# Fitting a minibinder to a charged surface of CutA

A surface rich in charged side chains is already well served by water. A binder has to replace that water with suitable polar partners while covering whatever nonpolar surface is available. This site on the divalent-cation tolerance protein CutA from Prosthecochloris posed that problem, with acidic and basic groups interspersed among aliphatic and aromatic side chains.

Target sequence: MSDNTEVMCLVMTTVAGHEDAVRLSDIVLEQRLAACIHMIEIESCYRWKEKLCREREVQLMMKTTQESYPELEKLVREVHPYDLPEIIMVPVTAGSPPYLAWVRENVKR

Starting minibinder, 82 residues: NRVREIIERLRRVRRMIADTARRAREALEAALRSGGEEEDEEDRPFRRNGPLSRFGAYMRILAVLLRSFAELIRALIRALQQ

In silico complex, binder last:
């Protein structure tokens, strides 16, 4: 019977620019709530109040554990520059064992 | 070495605090120059762009960093007692 604390997950959130992305990443890594964070420049398109909106953003993809996700979400909600931040989690169903072990060792319990 | 690792984290958190405090001051000064200008011109579901909103965000970050700094100080004291 597997312990859910061993299951890796990806957590995504989005910020307006690189400075915010670095600041949020540094906080999360210092708190040891993620082992690694990728920053990806994106262009977001959406409809809001009958307008088509387009803007450049930075997506953060955080590698962490499902055990840590509730605390990670709480931290991100607390420090995120947006009023309604996008925070979603995707469980990782498989990965190379040495990499999965590395992630677990670099996230606090 | 555990003590060295904790000292490095303290230095890093200190730098993050200093940078965030500077940004908070800059945002507050900008808000005071604008008289606390409202941010209703461009309504967005995801973010606030005005200097007062940015000041608030930086203050929340400072609170987290200060708690982290205090926790690291306690960890250092424990490590030195070993």
């Amino acid at each position: 019977m597997s312990d859910n604390t061993e299951v890796m997950c990806l957590v995504m959130t989005t910020v307006a620019g690189h400075e915010d992305a670095v600041r949020l990443s540094d906080i999360v890594l210092e708190q040891r709530l993620a082992a690694c964070i990728h920053m990806i420049e994106i262009e977001s398109c959406y409809r809001w109040k009958e307008k088509l909106c387009r803007e450049r953003e930075v997506q953060l993809m955080m590698k962490t554990t499902q055990e840590s996700y509730p605390e990670l979400e709480k931290l991100v909600r607390e420090v995120h520059p947006y009023d309604l931040p996008e925070i979603i989690m995707v469980p990782v169903t498989a990965g190379s064992p040495p990499y999965l072990a590395w992630v677990r060792e670099n996230v606090k319990r | 070495n555990r003590v060295r690792e904790i000292i490095e984290r303290l230095r890093r958190v200190r730098r993050m605090i200093a940078d965030t405090a500077r940004r908070a001051r800059e945002a507050l000064e900008a808000a005071l120059r604008s008289g606390g200008e409202e941010e209703d011109e461009e309504d967005r579901p995801f973010r606030r762009n005005g200097p007062l909103s940015r000041f608030g965000a930086y203050m929340r970050i400072l609170a987290v960093l200060l708690r982290s700094f205090a926790e690291l100080i306690r960890a250092l004291i424990r490590a030195l007692q070993q």

Nothing was measured at the bench: all structures and outcomes here were computed. Target residues are always labelled as such, and all other residues belong to the binder.

The starting design laid two helices against a helical face that included target I27, E30 and V79, while the connecting loop reached target Y46 and W48. At each step, a script made one or more changes to the running best.

## Step 1: R12Y, M16Y and R47F

The R12Y/M16Y/R47F variant was predicted to bind far more weakly than the starting design. R12 and R47 had formed salt bridges with target E30 and E55, respectively, and M16 had rested against target D26 and I27. The variant could not be placed reliably. Neutral rings cannot replace charge pairs, but no single change could be blamed.

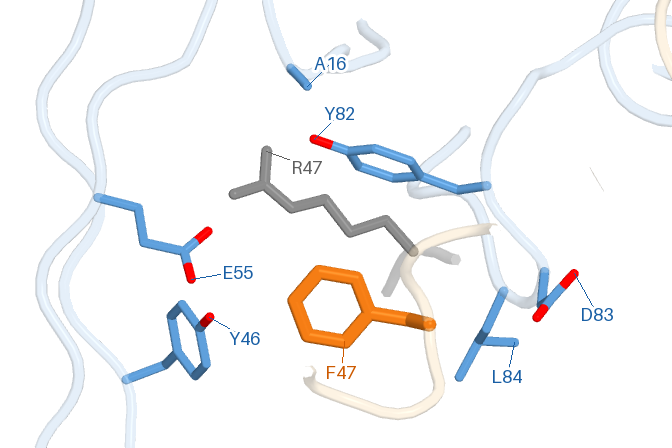
R47F near target Y46, E55 and Y82, with the old side chain gray, the new one orange and target residues blue. Throughout, dashed lines are the polar contacts of just the one model drawn; the text counts only contacts that most of the models share.

## Step 2: R44H

Binding was evaluated for R44H, which was predicted neither to help nor to hurt. The loop lost a salt bridge to target E55, and histidine only grazed that region. Meanwhile, E42 gained a backbone hydrogen bond to target W48, possibly offsetting the loss. The change was not kept.

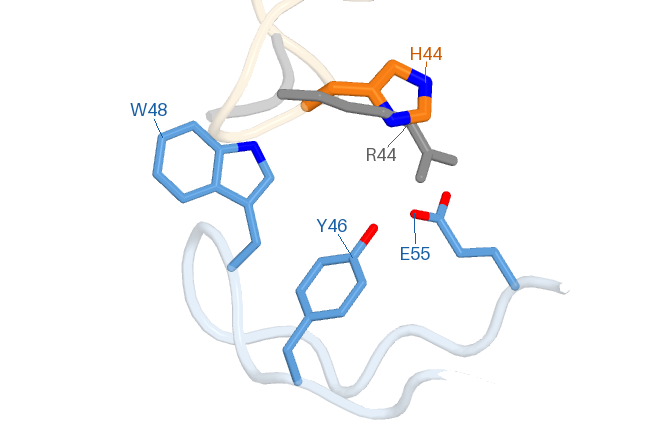
R44H beside target Y46, W48 and E55.

## Step 3: R60K

Variant R60K was classed as affinity-lowering in the prediction. From the second helix, R60 had hydrogen-bonded to the backbone of target E78 and H80, whereas lysine made only marginal contact. Arginine's broad guanidinium group can span neighbouring carbonyls, which lysine's single amine probably could not. R60 stayed.

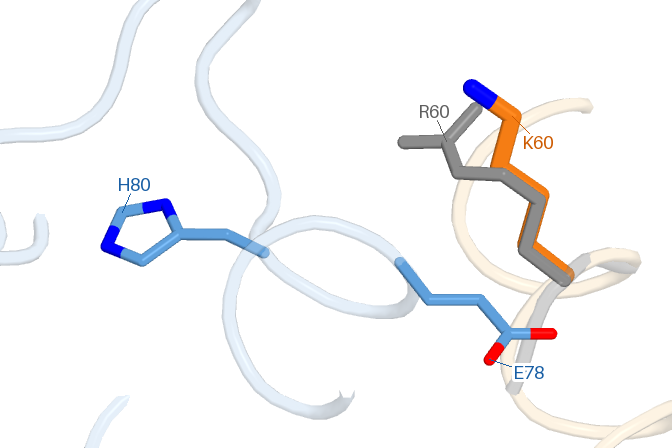
R60K beside target E78 and H80.

## Step 4: R9K, D43E, R44L and R54M

The variant with R9K, D43E, R44L and R54M was expected to bind more weakly than the running best. The original residues had formed salt bridges with target E30, K49, E55 and D20, respectively, and each replacement was left with little contact. Even R9K and D43E lost their pairings, suggesting that reach and shape mattered alongside charge.

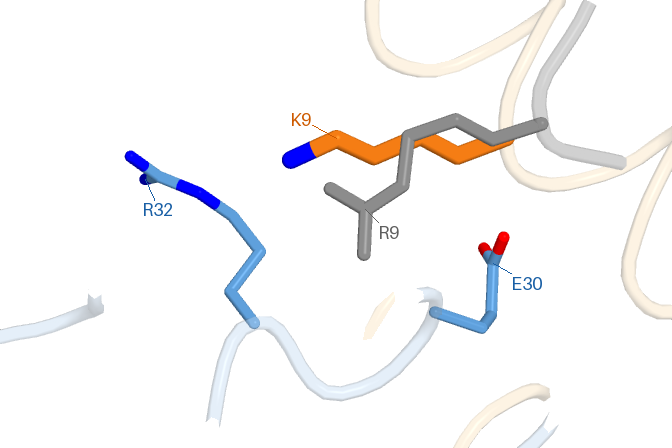
R9K near target E30 and R32.

## Step 5: M16K

Binding was modelled for M16K, which hurt it. In the first helix, methionine had covered target D26 and I27. Lysine gained a salt bridge with the aspartate but let go of the isoleucine. An exposed charge pair apparently did not repay the lost hydrophobic contact, and M16 was retained.

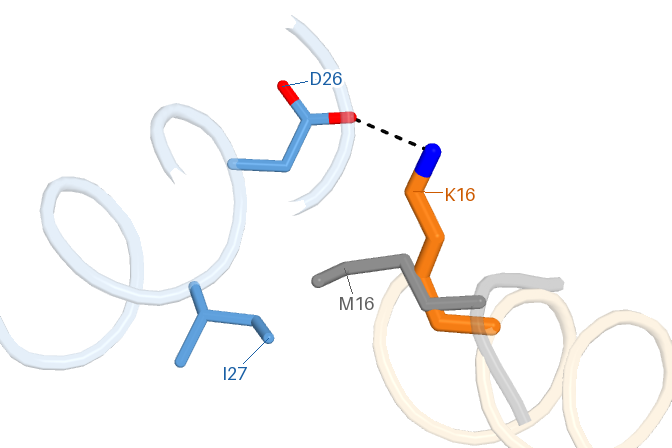
M16K beside target D26 and I27.

## Step 6: R23P, D43Y, Y58I and L72F

The combination of R23P, D43Y, Y58I and L72F was predicted to be strongly affinity-lowering. Binder R23 had paired with target E19, D43 had engaged target W48 and K49, Y58 had leaned on target R23, and L72 had been peripheral. No trustworthy arrangement emerged for the variant. Proline may have disrupted the first helix, although its effect was not isolated.

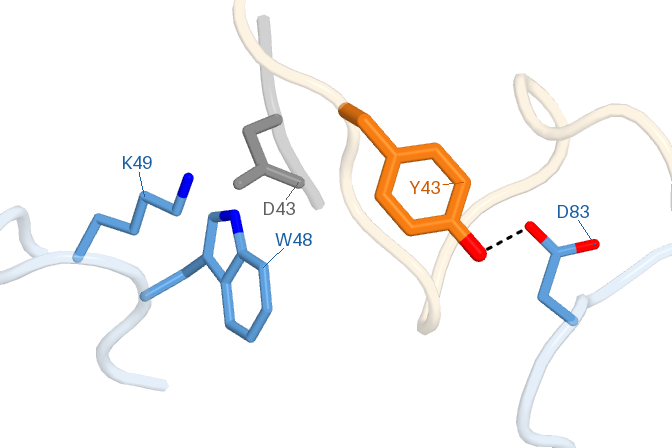
D43Y near target W48, K49 and D83.

## Step 7: M16T

The M16T variant was predicted to bind far more weakly than the running best, and its position on the target became uncertain. Threonine is short, branched near the backbone and less suited to helices. Together with M16K, this suggested that methionine's long, nonpolar reach toward target I27 helped seat the binder.

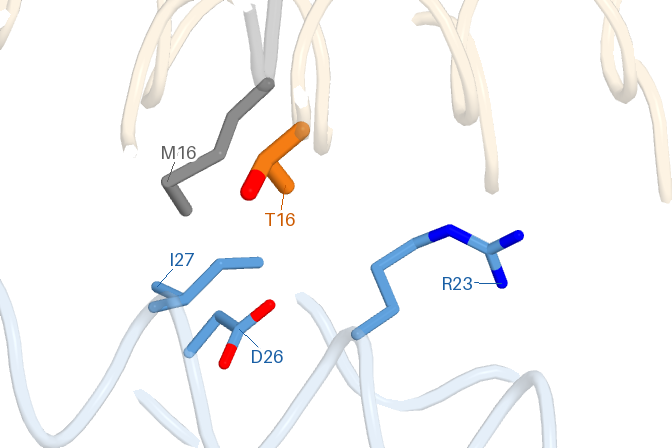
M16T near target R23, D26 and I27.

## Step 8: D19A, R23S and R60E

Binding was computed for D19A, R23S and R60E, which together weakened it. The changes removed the side chains that paired binder D19 with target R23 and binder R23 with target E19. Glutamate also could not donate the hydrogen bonds that R60 had offered the target backbone. With no dependable model of the complex, these remained possible causes. The starting design was still the running best.

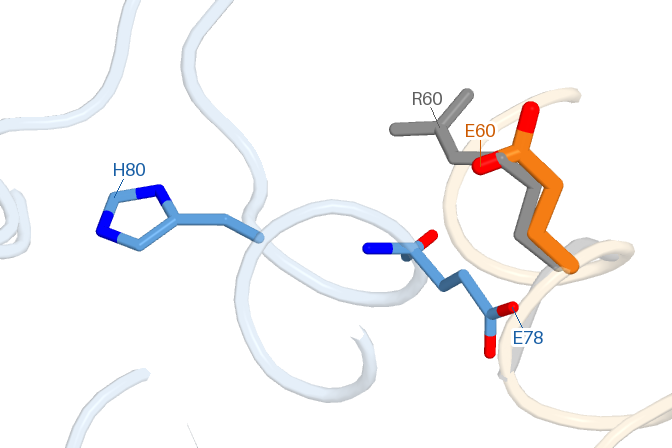
R60E beside target E78 and H80.

## Step 9: S68H

Variant S68H was predicted to be affinity-enhancing and became the running best. Serine, in the second helix, had hydrogen-bonded to target Q31. Histidine instead bonded to target E30 and lay against both residues. Its larger ring probably helped by covering more surface while remaining polar, even though V64 lost contact with target L75.

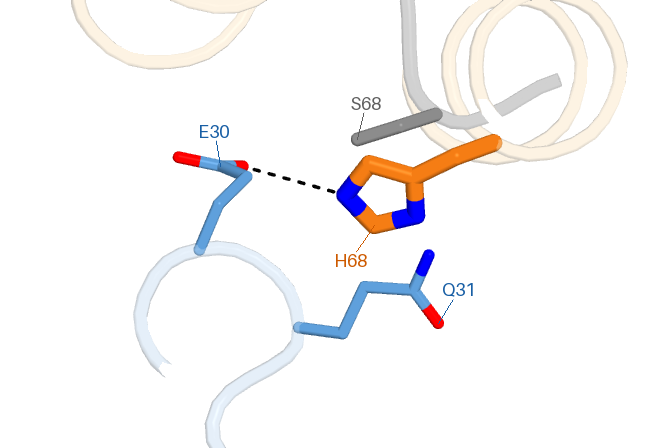
S68H beside target E30 and Q31.

## Step 10: F46P, Y58F, F69Y and E71R

The variant with F46P, Y58F, F69Y and E71R was expected to bind more strongly than the running best, and all four changes were carried forward. P46 preserved the backbone hydrogen bond with target D83 while trading contact with target L84 for target W48. Unlike the glutamate before it, R71 hydrogen-bonded to target Q31. Position 58 still leaned on target R23, and position 69 still had no lasting contact.

Elsewhere, E5 gained a salt bridge with target R32, which also came close to the like-charged R9. The proline and the new arginine were plausible contributors, but neither was tested alone.

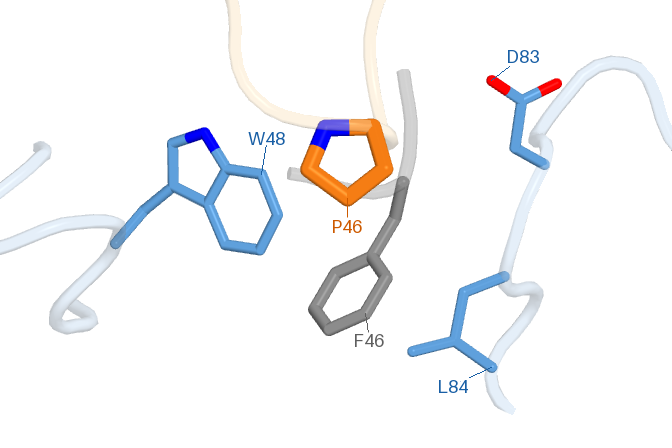
F46P near target W48, D83 and L84.

## Step 11: R60K, L65F and R71Q

Binding was evaluated for R60K, L65F and R71Q, which were predicted to hurt it severely. K60 lost the hydrogen bonds to the target backbone, and Q71 lost the one to target Q31. F65 settled against target I27, which leucine had only skimmed, but M16 lost its own contact there. The ring may have displaced an existing interaction.

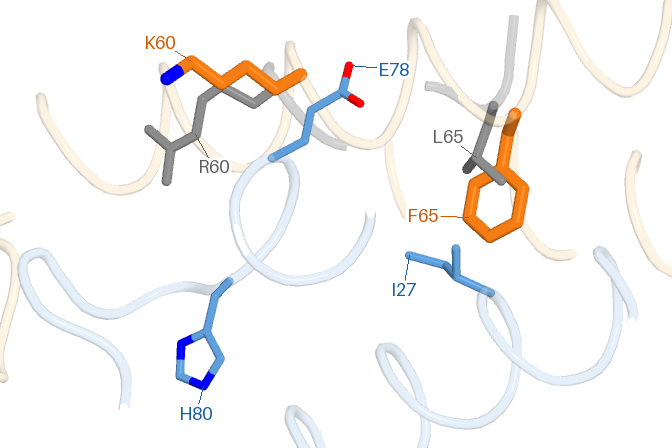
R60K and L65F with target I27, E78 and H80.

## Step 12: P46Q, R48E and L72F

Variant P46Q/R48E/L72F was computed to be strongly affinity-lowering. Q46 gave up both the contact with target W48 and the backbone bond with target D83. In the running best, R48 had come to engage target A16, E55 and the backbone of target R56. Glutamate held none of these, perhaps being repelled by the acidic surroundings. Position 72 remained peripheral, so the loop seemed the likelier source of the loss.

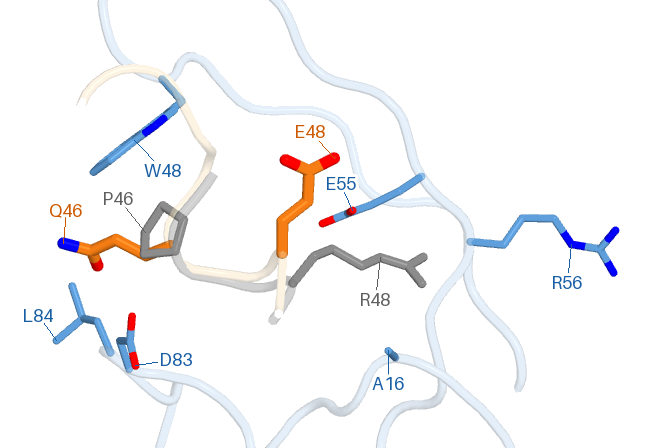
P46Q and R48E near target A16, W48, E55 and D83.

## Step 13: F58W

The F58W variant was predicted to bind more weakly than the running best and was dropped. Both rings lay against target R23, so the contacts did not explain the difference. The bulkier indole may have been harder to accommodate.

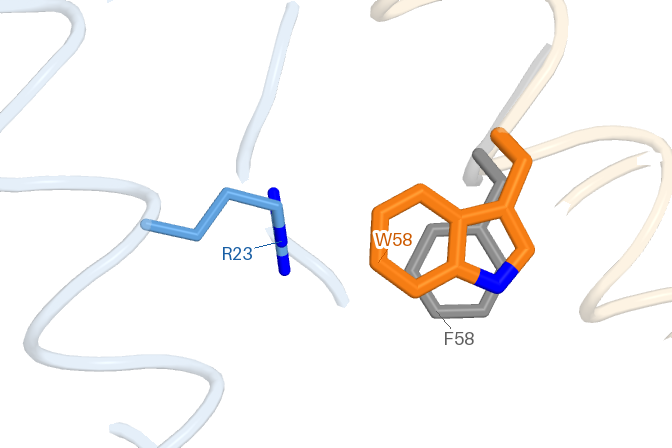
F58W beside target R23.

## Step 14: P45I, A57L, R60A and H68R

Binding was modelled for P45I, A57L, R60A and H68R, which together reduced it. L57 gained contact with target V79 and P81, and R68 formed a salt bridge with target E30. However, I45 kept target Y46 while losing target W48, A60 could not bond to the target backbone, and E5 parted from target R32. The losses apparently outweighed the gains.

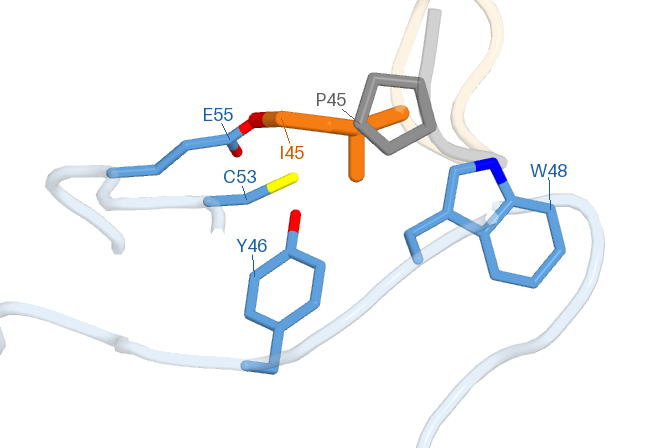
P45I near target Y46, W48, C53 and E55.

## Step 15: R47Y, I61K and V64L

Variant R47Y/I61K/V64L was classed as strongly affinity-lowering in the prediction, which found no convincing placement for it. R47 had lain against target Y46 and Y82 and paired with target E57. I61 had covered target I27 and V79, and V64 had met target E78 and V79. Burying a lysine in that nonpolar patch would probably be costly, though the other changes may have contributed.

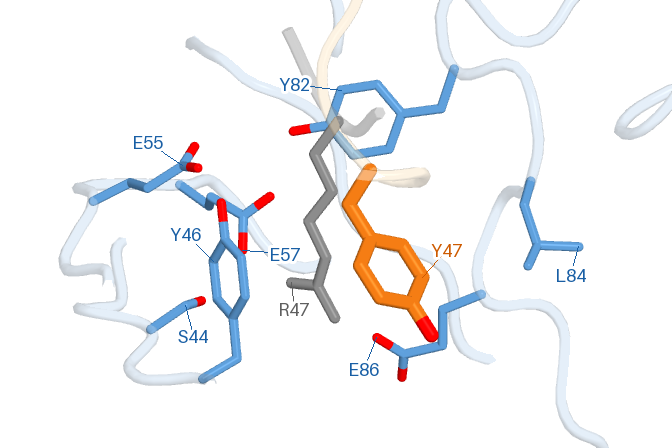
R47Y near target Y46, E55, E57 and Y82.

## Step 16: R9H, R12W, E42I and R60K

The variant with R9H, R12W, E42I and R60K was expected to bind far more weakly than the running best. H9 and W12 still touched target E30, but without the arginines' salt bridges, and K60 again lost the backbone bonds. R54 also separated from target D20, and I61 from target I27. A new backbone hydrogen bond from I42 to target K49 seemed little compensation.

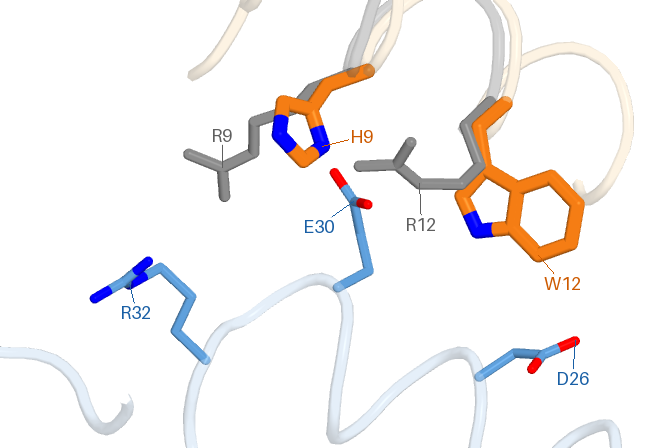
R9H and R12W near target D26, E30 and R32.

## Step 17: R48A

Binding was computed for R48A, which left it about the same. Alanine abandoned the contacts with target A16, E55 and R56, and P46 lost its backbone bond with target D83, while A57 gained contact with target P81. The well-connected arginine thus appeared dispensable. The design from step 10 remained the running best.

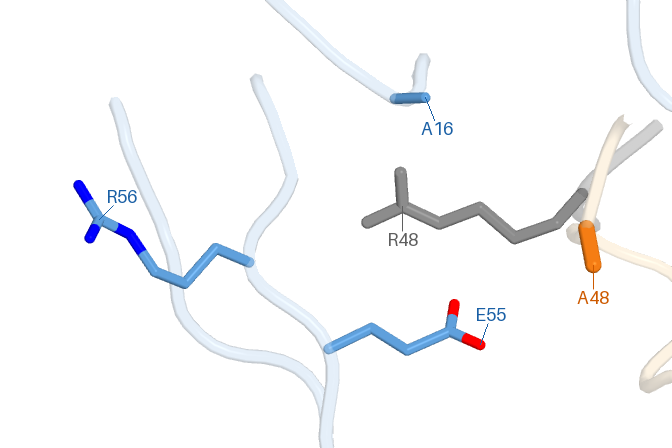
R48A near target A16, E55 and R56.

## Step 18: R44H, R48A and A57L

Variant R44H/R48A/A57L was predicted to be affinity-enhancing and became the running best. H44 made a backbone hydrogen bond to target W48, which R44 had only brushed. A48 exchanged the arginine's contacts for a backbone-to-backbone bond with target P81, and both A48 and the larger L57 nestled against that proline. D43 also paired with target K51, and P46 added contact with target D83.

R44H and R48A had each been neutral alone, the former in an earlier background, and A57L had appeared in a losing combination. Together they may have let the loop sit closer to the target.

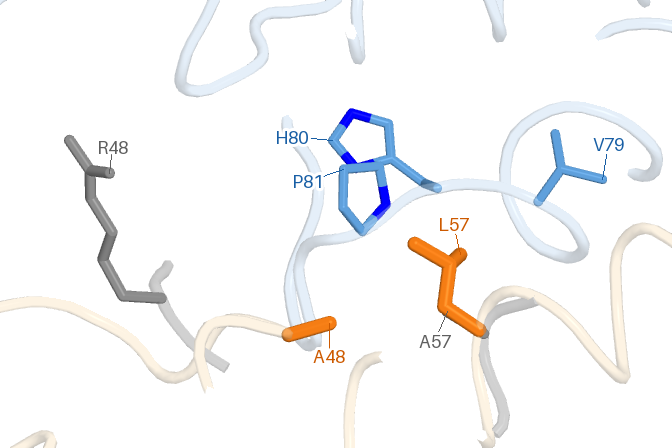
R48A and A57L near target V79, H80 and P81, with the old binder laid onto the new pose.

## Step 19: E5Y, F58G and L65I

The E5Y/F58G/L65I variant was predicted to bind on par with the running best and was not adopted. Y5 replaced the salt bridge to target R32 with a hydrogen bond, G58 gave up most contact with target R23, and position 65 had no stable contact before or after. A ring at position 58 therefore seemed unnecessary in this setting.

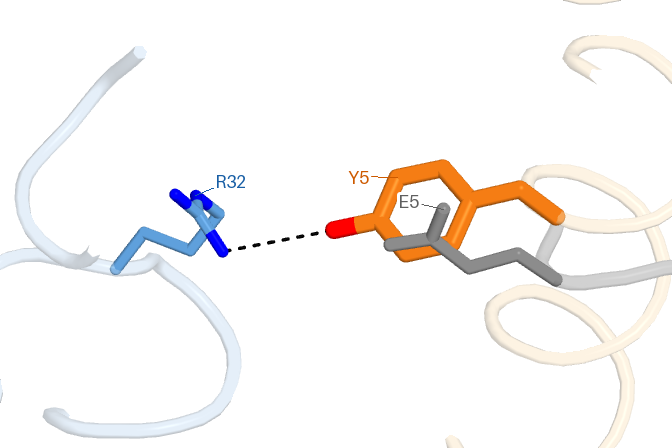
E5Y beside target R32.

## The resulting design

The best design overall came from step 18 and was predicted to bind far better than the start, with a confidently modelled interface. It carried R44H, F46P, R48A, A57L, Y58F, S68H, F69Y and E71R.

Final sequence: NRVREIIERLRRVRRMIADTARRAREALEAALRSGGEEEDEEDHPPRANGPLSRFGLFMRILAVLLRHYARLIRALIRALQQ

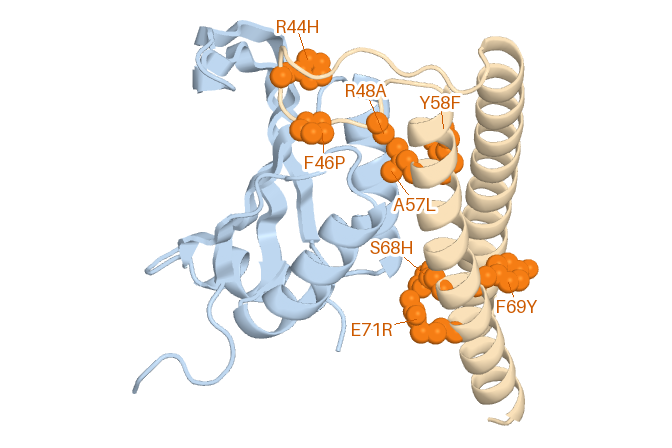
The final complex, with the target pale blue, the binder pale orange and side chains that differ from the start as orange spheres.

## What this target wants from a binder

The predictions favored a nonpolar centre, with M16, I61 and V64 covering the patch formed by target I27, L75 and V79. Single changes gave the clearest support for a long hydrophobic side chain at 16, arginine at 60 to bond with the backbone of target E78 and H80, and histidine over serine at 68, against target E30 and Q31.

Combined changes gave less direct support for arginines at 9 and 12 facing target E30, at 47 facing target E55 and E57, and at 71 facing target Q31. The favored loop set prolines 45 and 46 against target W48 and bonded through its backbone, with a small residue at 48 and leucine at 57 meeting target P81.

The predictions disfavored lysine or threonine at 16, lysine at 60 and tryptophan at 58, along with combinations that put charge into the nonpolar centre or stripped away several salt bridges. Preserving a charge or adding a charge pair was not enough when hydrogen-bond geometry or hydrophobic cover was lost.